Side-chain replacements in a nanobody designed against a Protofrankia monooxygenase

The target is an antibiotic biosynthesis monooxygenase from Protofrankia, with this sequence: MSASSTFRIVLTQQITPGREREFEETWLQVAPDAAKQPGNLGAWLVRSTDDPSTYYIFGEWANEQAYQEFQRNPEHLEHRKRLHALRTSFSAAAGTVVAHLPGVDARTYAEQAG

The site considered here consists mainly of a helical stretch from E64 to A85 and the strand that follows it, from T88 to A94.

The binder is a nanobody, whose starting sequence is: EVQLVESGGGLVQPGGSLRLSCTTSTSTFIEDEIGWYRQAPGKQRELVASIFDDGSADYADSMKGRFTISRDNARNTVFLEMNNLTTEDTAVYYCNAEVRLRRTGWEMYWGQGTQVTVSS

Modelled complex:
């Protein structure tokens, strides 16, 4: 029995040492266009605590098809080239949500944001 | 697995021309995009040109008219023809492949690079 059909993508990348701030700034410039795509539910850019040149992007999508359409969008392809110039490696993993257990503080935070 | 081998770099005088080649290993792809990037000492790696498996190409604005990207799918080879070179084109040139092996994601591979030096 499925609790959810929403789609998640995890991108793992290594950034050229010394260029991490450039990557963060570039991502912040291009990410709002992704947030406007049909079916986008949000994203996080996360820096690894073990390796300052490793970053994760957690993307939330309504379904797999929405993510696939985003990947083929010409504006996204252009933005991806800018990001790749700062990467030494890149890979992706994907899945569908089986369950979500909200924490007590998450409910309080969401209600405050309103 | 995907491997990229660049060749064709070297020393050339200003105003000269070079053709770079990038040969990819045979692998199963849903689709791909092969590109050339370059990196001069102390500078960010930057896109030069890229080309999809259907032959459609994209160029950085500063490269238009001087550089031409093309591909020979039968030989798994992508070419970058560089004309009217100046000392500002001196850099290591890297081949990059973006390949879709699965419906949900892309993987990226870099070659080891080939040096282009424009000097009188």
């Amino acid at each position: 029995m499925s609790a959810s059909s929403t789609f998640r993508i995890v991108l793992t990348q290594q950034i050229t040492p010394g260029r991490e701030r450039e990557f963060e700034e570039t991502w912040l410039q291009v990410a709002p266009d992704a947030a406007k795509q049909p079916g986008n539910l949000g994203a996080w850019l996360v820096r690894s605590t073990d390796d300052p040149s490793t970053y994760y992007i957690f993307g939330e999508w309504a379904n797999e098809q929405a993510y696939q359409e985003f990947q083929r969008n010409p504006e996204h392809l252009e933005h991806r080239k800018r990001l790749h110039a700062l990467r030494t490696s890149f890979s992706a993993a994907a899945g569908t949500v089986v369950a979500h257990l909200p924490g007590v503080d998450a409910r309080t935070y969401a209600e405050q944001a309103g | 697995e995907v491997q990229l081998v660049e060749s064709g770099g070297g020393l050339v005088q200003p105003g000269g021309s070079l053709r770079l080649s990038c040969t990819t290993s045979t692998s199963t792809f849903i689709e791909d995009e092969i590109g050339w990037y370059r990196q001069a000492p102390g500078k960010q790696r930057e896109l030069v040109a890229s080309i999809f498996d259907d032959g459609s190409a994209d160029y950085a604005d500063s490269m238009k008219g001087r550089f031409t990207i093309s591909r020979d799918n039968a030989r798994n080879t992508v070419f970058l023809e560089m004309n009217n070179l100046t000392t500002e084109d001196t850099a290591v040139y890297y081949c990059n492949a973006e390949v879709r092996l699965r419906r949900t994601g892309w993987e990226m591979y870099w070659g080891q690079g080939t040096q282009v030096t424009v000097s009188s």

Residues are numbered sequentially along each chain, not by an antibody scheme, and the binder's variable loops are called CDR1, CDR2 and CDR3. Each trial makes replacements in the best design so far, termed the reference, and is compared with it. All structures and outcomes here come from computation, and none has been measured. The starting design cannot be placed reliably on the target.

The first trial makes E98→Q and R102→F in CDR3, and the pair is expected to hurt binding. It removes charges of both signs from the loop, but neither version has a dependable modelled position, so no contact explains the decline. The starting design remains the reference.

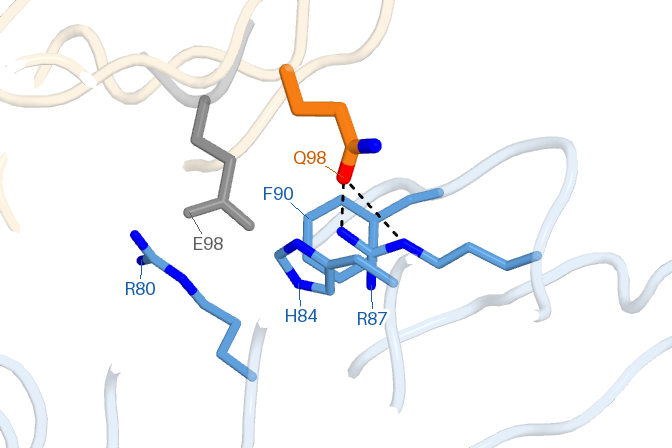
E98→Q with target R80, H84, R87 and F90; close-ups show the old side chain in gray, the new in orange and target residues in blue. The close-ups each come from a single predicted structure, whose polar contacts are dashed; some don't hold up in repeat predictions, and the text doesn't count them.

In the second trial, D58→N in CDR2 and T104→P in CDR3 are likewise expected to hurt. An acid becomes an amide and a proline restricts the backbone, yet the binder's placement stays uncertain and the cause unknown. Neither replacement is kept.

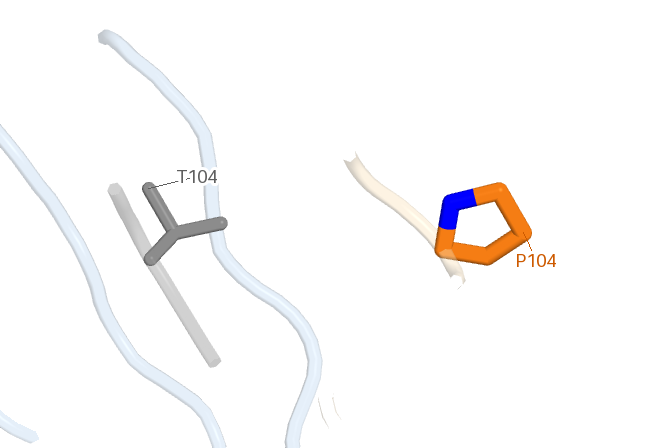
T104→P, with the old binder laid onto the new pose and no target residue near enough to draw.

The third trial combines F52→Y in CDR2 with R103→L, T104→I and G105→D in CDR3, a set expected to hurt. CDR3 gains aliphatic bulk and becomes more negative, with no trustworthy interface to interpret. The reference stands.

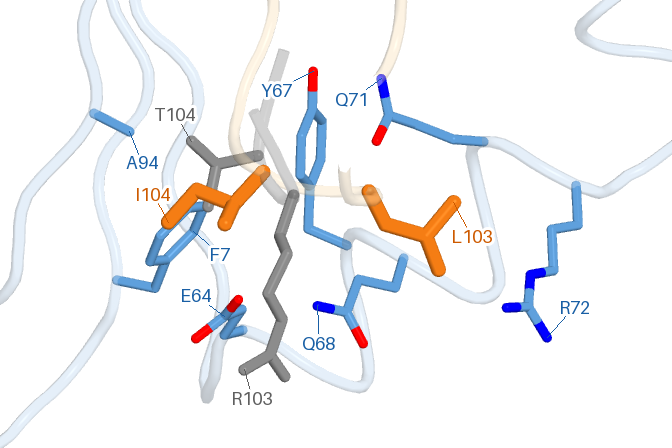
T104→I and R103→L with target residues including F7, E64, Y67 and Q68.

For the fourth trial, E33→I, S50→T, R103→Y and G105→S are expected to make little difference. Although they reach all three loops, the binder still finds no settled position, and they are set aside.

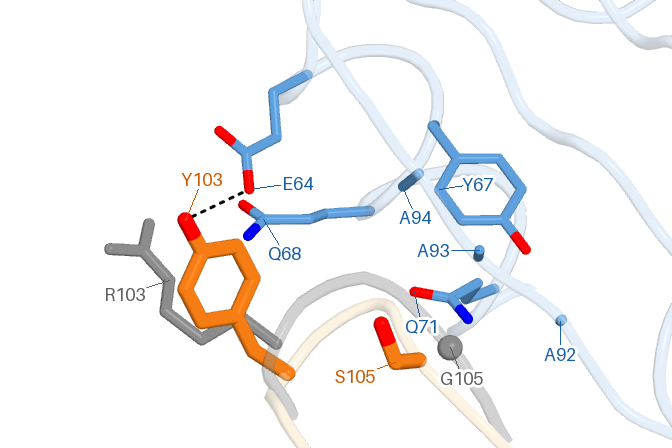
R103→Y and G105→S with target residues including E64, Y67, Q68 and A92.

The fifth trial introduces D58→M, G105→R and W106→Y, which together are expected to help greatly. A defined complex now appears. In CDR2, M58 lies against target L77, a nonpolar neighbour that plausibly suits methionine better than aspartate. In CDR3, R105 rests on target A93, while Y106 packs on target A92 and hydrogen-bonds to it backbone to backbone, as neighbouring strands do. The binder thus holds both helix and strand. No single replacement can take the credit, and all three enter the reference.

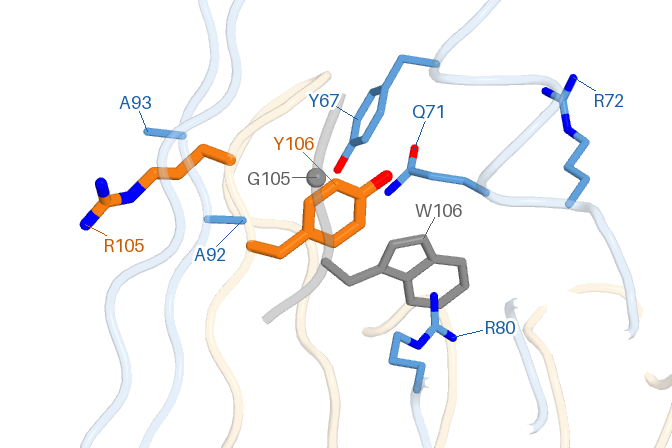
W106→Y and G105→R with target residues including Y67, Q71, A92 and A93.

S50→G, alone in the sixth trial, is expected to help. This CDR2 position only grazes target K81 before and after, and the changes occur around it. Binder Y37 gains a hydrogen bond to the backbone of that lysine and binder F52 packs against it, although binder E33 loses its salt bridge to it. Removing the serine side chain may give the lysine room to settle against the nanobody. G50 is carried forward.

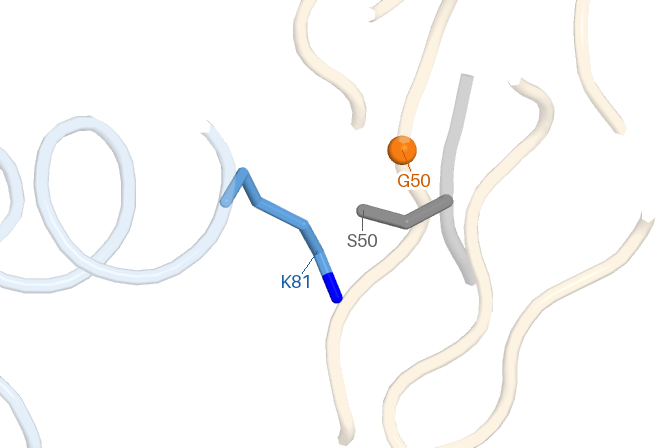
S50→G beside target K81.

The seventh trial brings E33→D, F52→T, S56→Y and E98→Y, and the combination is expected to help. Where binder E33 formed a salt bridge with target R80, the shorter D33 pairs with both R80 and K81 and packs on L77 and K81. Binder T52 keeps the phenylalanine's contact with target L77 but leaves K81, and Y56 reaches target P74 and L77, whereas serine had no lasting partner.

At binder position 98, glutamate had a salt bridge with target R80 and a hydrogen bond to H84. Tyrosine instead lies against target R80, H84 and F90 and hydrogen-bonds to Q71. The gain may reflect a division of labour, with aspartate answering the positive charges and the rings covering the surface nearby. All four replacements are retained.

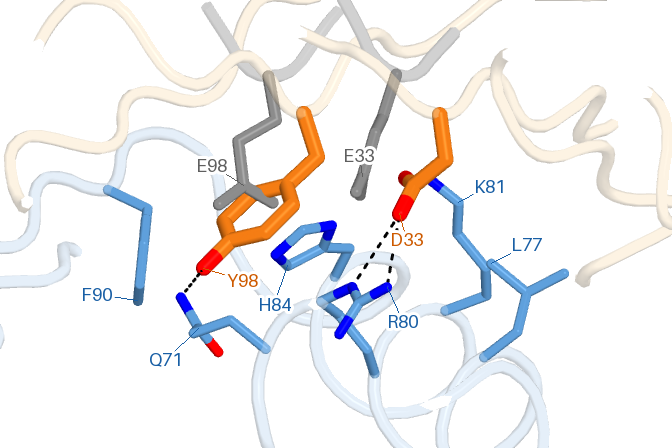
E98→Y and E33→D with target Q71, L77, R80, K81, H84 and F90.

In the eighth trial, the CDR1 replacements E31→V and D32→E are expected to help. Valine gives up a salt bridge with target R72 and finds no stable contact, while position 32, previously without a partner, only brushes that arginine. Elsewhere, binder N96 gains a hydrogen bond to target K81 and binder W110 meets target A85, as binder T104 leaves target A94. The local contacts do not explain the benefit, which may be indirect. This variant becomes the reference.

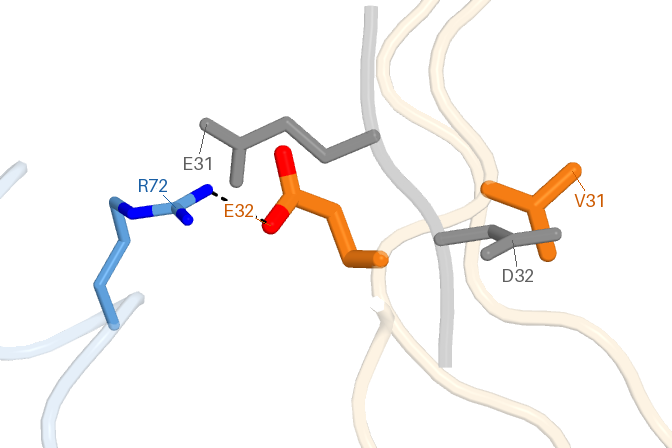
E31→V and D32→E near target R72.

The ninth trial tests N96→H, Y98→L and R103→W, which are expected to hurt severely. Histidine touches target H84 but lacks the asparagine's hydrogen bonds to K81 and H84. Leucine retains target H84 and F90 without reaching Q71 or R80. Tryptophan has no consistent contact, whereas arginine had a salt bridge with target E64 and a backbone hydrogen bond to Q68. The binder shifts and gains backbone bonds along the target strand, apparently too little to offset the lost polar interactions. The reference is unchanged.

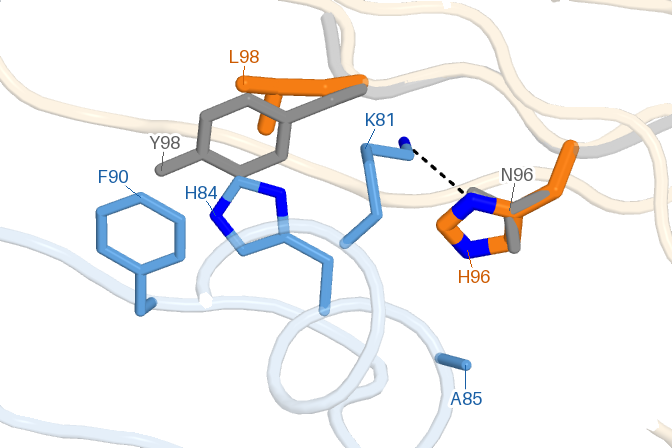
Y98→L and N96→H with target K81, H84, A85 and F90, the old binder laid onto the new pose.

Y56→K and Y106→K, in the tenth trial, are expected to hurt. Binder K56 keeps target P74 but loses L77. Binder K106 preserves the backbone bond to target A92 and touches F90, but forfeits the tyrosine's packing on Y67, Q71 and A92 and its hydrogen bond to Q68. A narrow, charged chain seems a poor substitute for a broad ring, and both tyrosines stay.

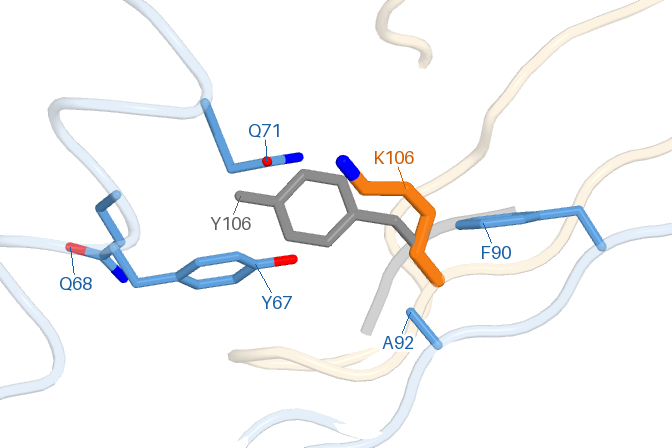
Y106→K with target Y67, Q68, Q71, F90 and A92.

The eleventh trial makes D33→E, T52→L, Y98→W and R105→K, a group expected to hurt greatly. Binder E33 maintains the salt bridges with target R80 and K81, and L52 still meets target L77, but K105 scarcely reaches target A93, on which arginine rested. The largest rearrangement is at binder W98, which lies on target F90, S91 and A92, away from Q71, R80 and H84. Binder N96 also loses its hydrogen bonds. The larger ring may not fit the tyrosine's place, though its effect is not isolated. None of the four is adopted.

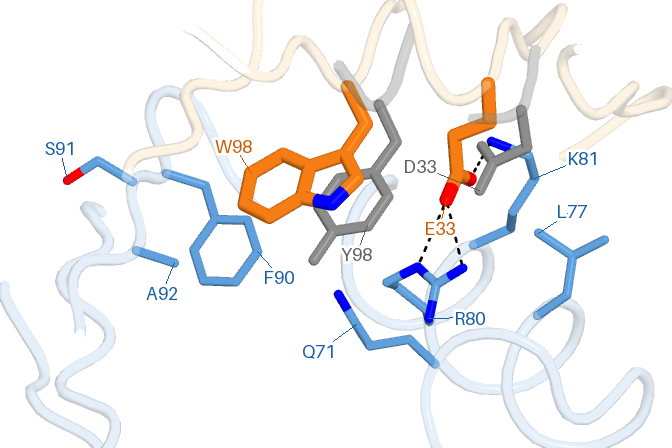
Y98→W and D33→E with target residues including Q71, R80, K81 and F90.

With Y98→S and Y106→S, the twelfth trial is expected to hurt binding. Binder S98 only skims target K81 and H84, and S106 retains just the backbone bond to target A92. That bond survives with tyrosine, lysine or serine, which suggests that the tyrosine's particular value lies in its ring and hydroxyl. The serines are discarded.

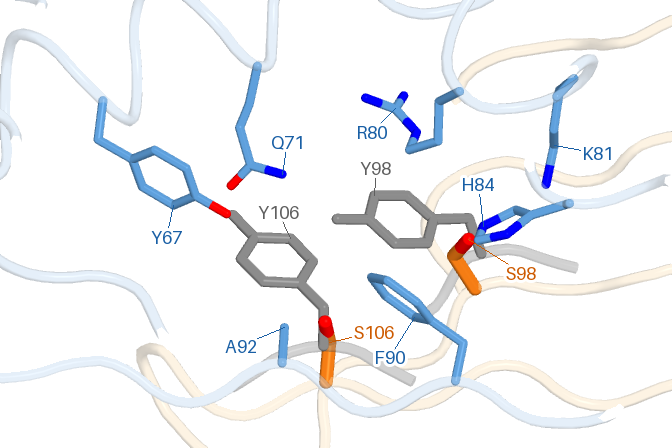
Y106→S and Y98→S with target residues including Y67, Q71, H84, F90 and A92.

The thirteenth trial, comprising I51→V, T52→I and T104→L, is expected to hurt. Binder position 51 remains marginal to the interface, while I52 adds target P74 to L77, and L104 extends from target F7 and E64 to Y67, Q68 and A94. However, binder N96 loses its hydrogen bond to target H84, and binder R103 loses its packing on target E64 and its backbone bond to Q68. Extra nonpolar contact may come at the cost of neighbouring interactions, and the reference is kept.

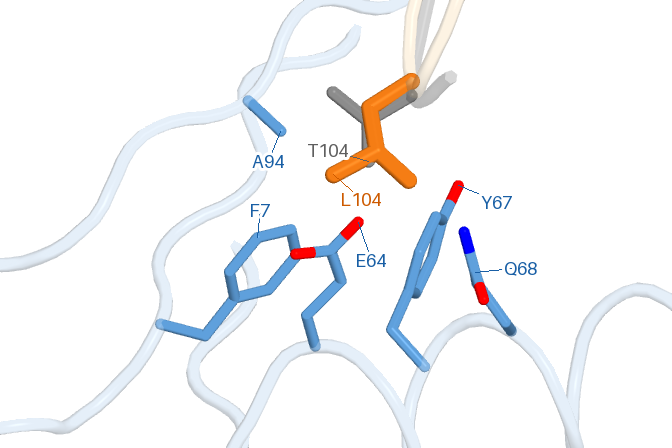
T104→L with target F7, E64, Y67, Q68 and A94.

In the fourteenth trial, G50→I, Y56→F, M58→H and R100→Q are expected to hurt badly. Binder I50 and H58 both press on target K81, while the methionine's contacts with target L77 and E78 disappear. Binder F56 lets go of target P74 and L77, and Q100 loses a faint contact with target Q68. Binder D33 also loses its salt bridge with target K81. Crowding of that lysine would agree with the earlier benefit of glycine, but cannot be separated from the other losses. The set is dropped.

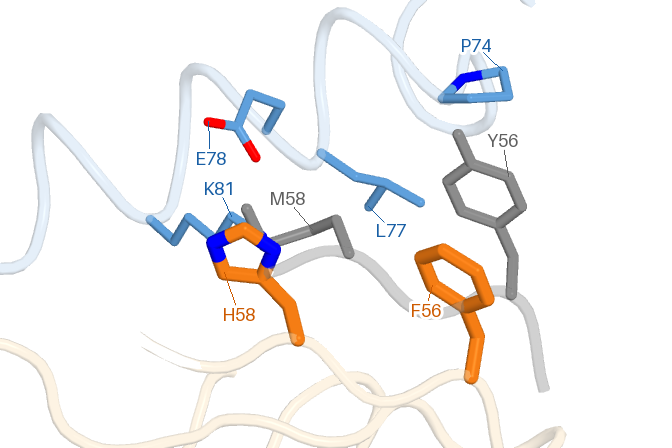
M58→H and Y56→F with target P74, L77, E78 and K81.

I34→T and E107→Y, the fifteenth trial, are expected to leave binding about the same. Binder position 34 stays at the fringe of target K81, and position 107 packs on target S91 as either glutamate or tyrosine. Both positions appear to have some tolerance, but the reference does not change.

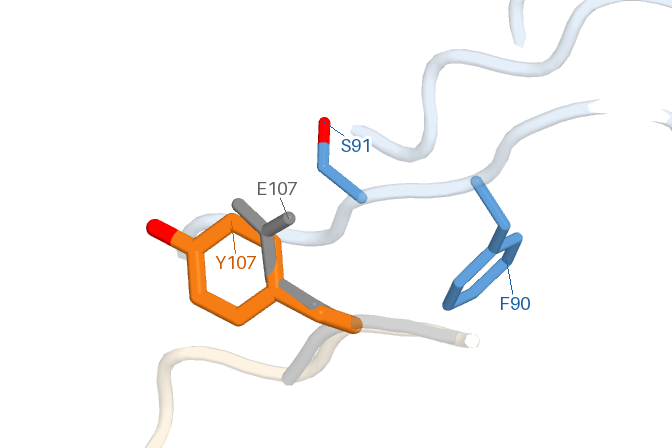
E107→Y with target F90 and S91.

The sixteenth trial pairs T52→E with M108→E and is expected to hurt greatly. Each glutamate gains a salt bridge, E52 with target R80 and E108 with target R87. Yet methionine had packed on target H84, R87, S89 and F90 and bonded to the backbone of F90, and glutamate loses H84, S89 and that bond. Binder D33, Y98 and R103 lose some packing too. The new charge pairs seem unable to repay the disrupted fit and the cost of drawing acids out of water, and neither is retained.

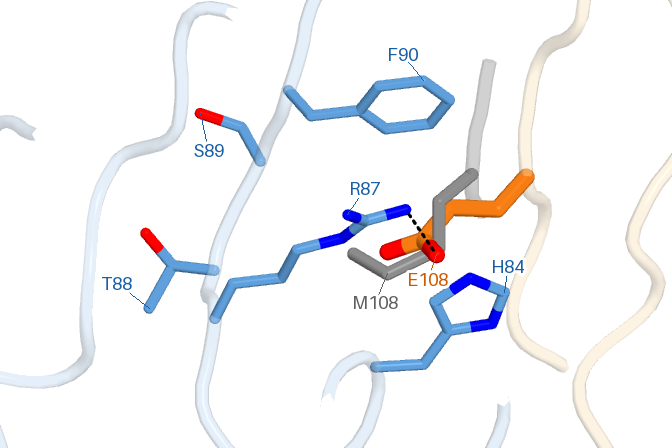
M108→E with target H84, R87, T88, S89 and F90.

From D53→E and Y56→F, in the seventeenth trial, no appreciable change is expected. Neither acid at binder position 53 engages the target persistently, and F56 holds target P74 while losing L77. The hydroxyl at position 56 therefore looks dispensable in this setting. The reference stays as it is.

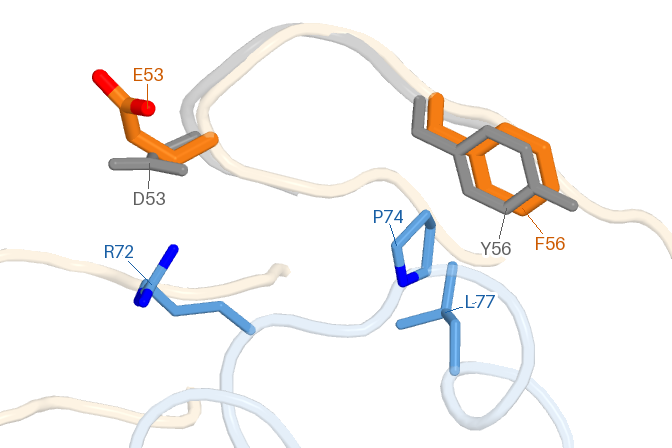
Y56→F and D53→E with target R72, P74 and L77.

The eighteenth trial makes G35→R and I51→S, which are expected to hurt severely. Binder G35 and I51 had only glancing contacts with target K81 and L77 respectively, yet the variant can no longer be placed reliably. Arginine may crowd and repel the lysine, or serine may weaken the nanobody's core, but both are conjectures. The pair is rejected.

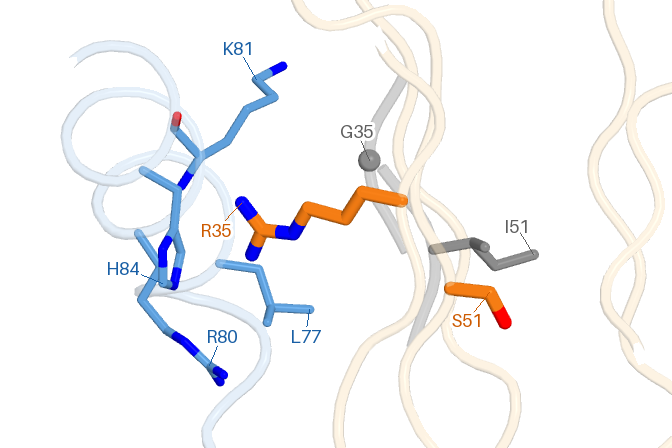
G35→R and I51→S with target L77, R80, K81 and H84.

In the nineteenth trial, D33→Q, T52→Y and M108→Q are expected to hurt greatly. Again no dependable complex emerges. The replacements remove the charge that paired with target R80 and K81, enlarge the residue on target L77, and make the side chain against target H84 and F90 polar. Any of these could contribute, and none is kept.

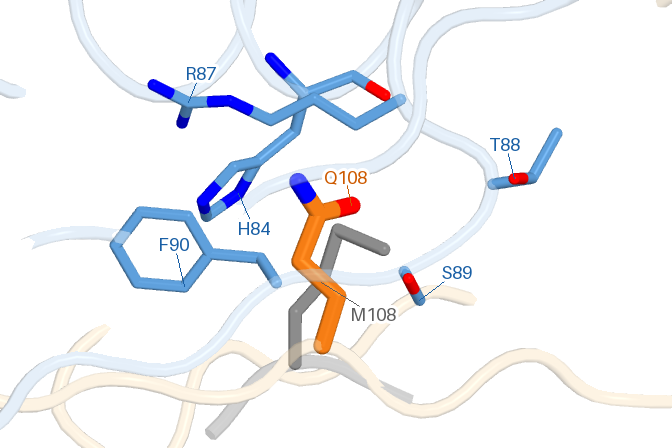
M108→Q with target H84, R87, T88, S89 and F90, the variant laid onto the earlier design's pose.

The best design overall is the reference established in the eighth trial. It carries E31→V, D32→E, E33→D, S50→G, F52→T, S56→Y, D58→M, E98→Y, G105→R and W106→Y, has a confidently modelled interface, and is predicted to bind far better than the start. Its sequence is: EVQLVESGGGLVQPGGSLRLSCTTSTSTFIVEDIGWYRQAPGKQRELVAGITDDGYAMYADSMKGRFTISRDNARNTVFLEMNNLTTEDTAVYYCNAYVRLRRTRYEMYWGQGTQVTVSS

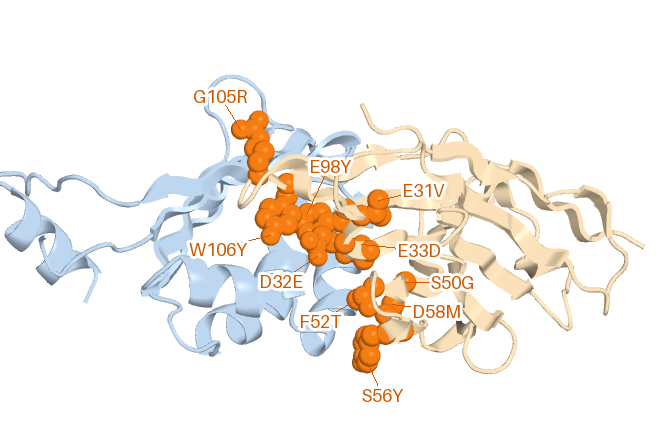
The final complex, with the target pale blue, the binder pale orange and side chains that differ from the start as orange spheres.

Along the target's helical stretch, the predictions favor aspartate at binder position 33 to pair with target R80 and K81, and glycine at 50, and probably at 35, to leave room around the lysine. Binder Y37 and N96 supply hydrogen bonds there. The neighbouring target patch of P74 and L77 is best served, among the variants tried, by a compact threonine at binder position 52, an aromatic ring at 56 and methionine at 58.

Between helix and strand, the predictions favor tyrosine at binder positions 98 and 106, combining broad packing with hydrogen bonding, and methionine at 108. The backbones of 106 and 108 pair with target A92 and F90, and binder R103 answers target E64. They disfavor bulk around target K81, exchanging those tyrosines for the smaller, larger or charged residues tried, and adding salt bridges or nonpolar surface at the expense of existing contacts. Only glycine at 50 is tested alone, so the other preferences are inferred from replacements made in combination.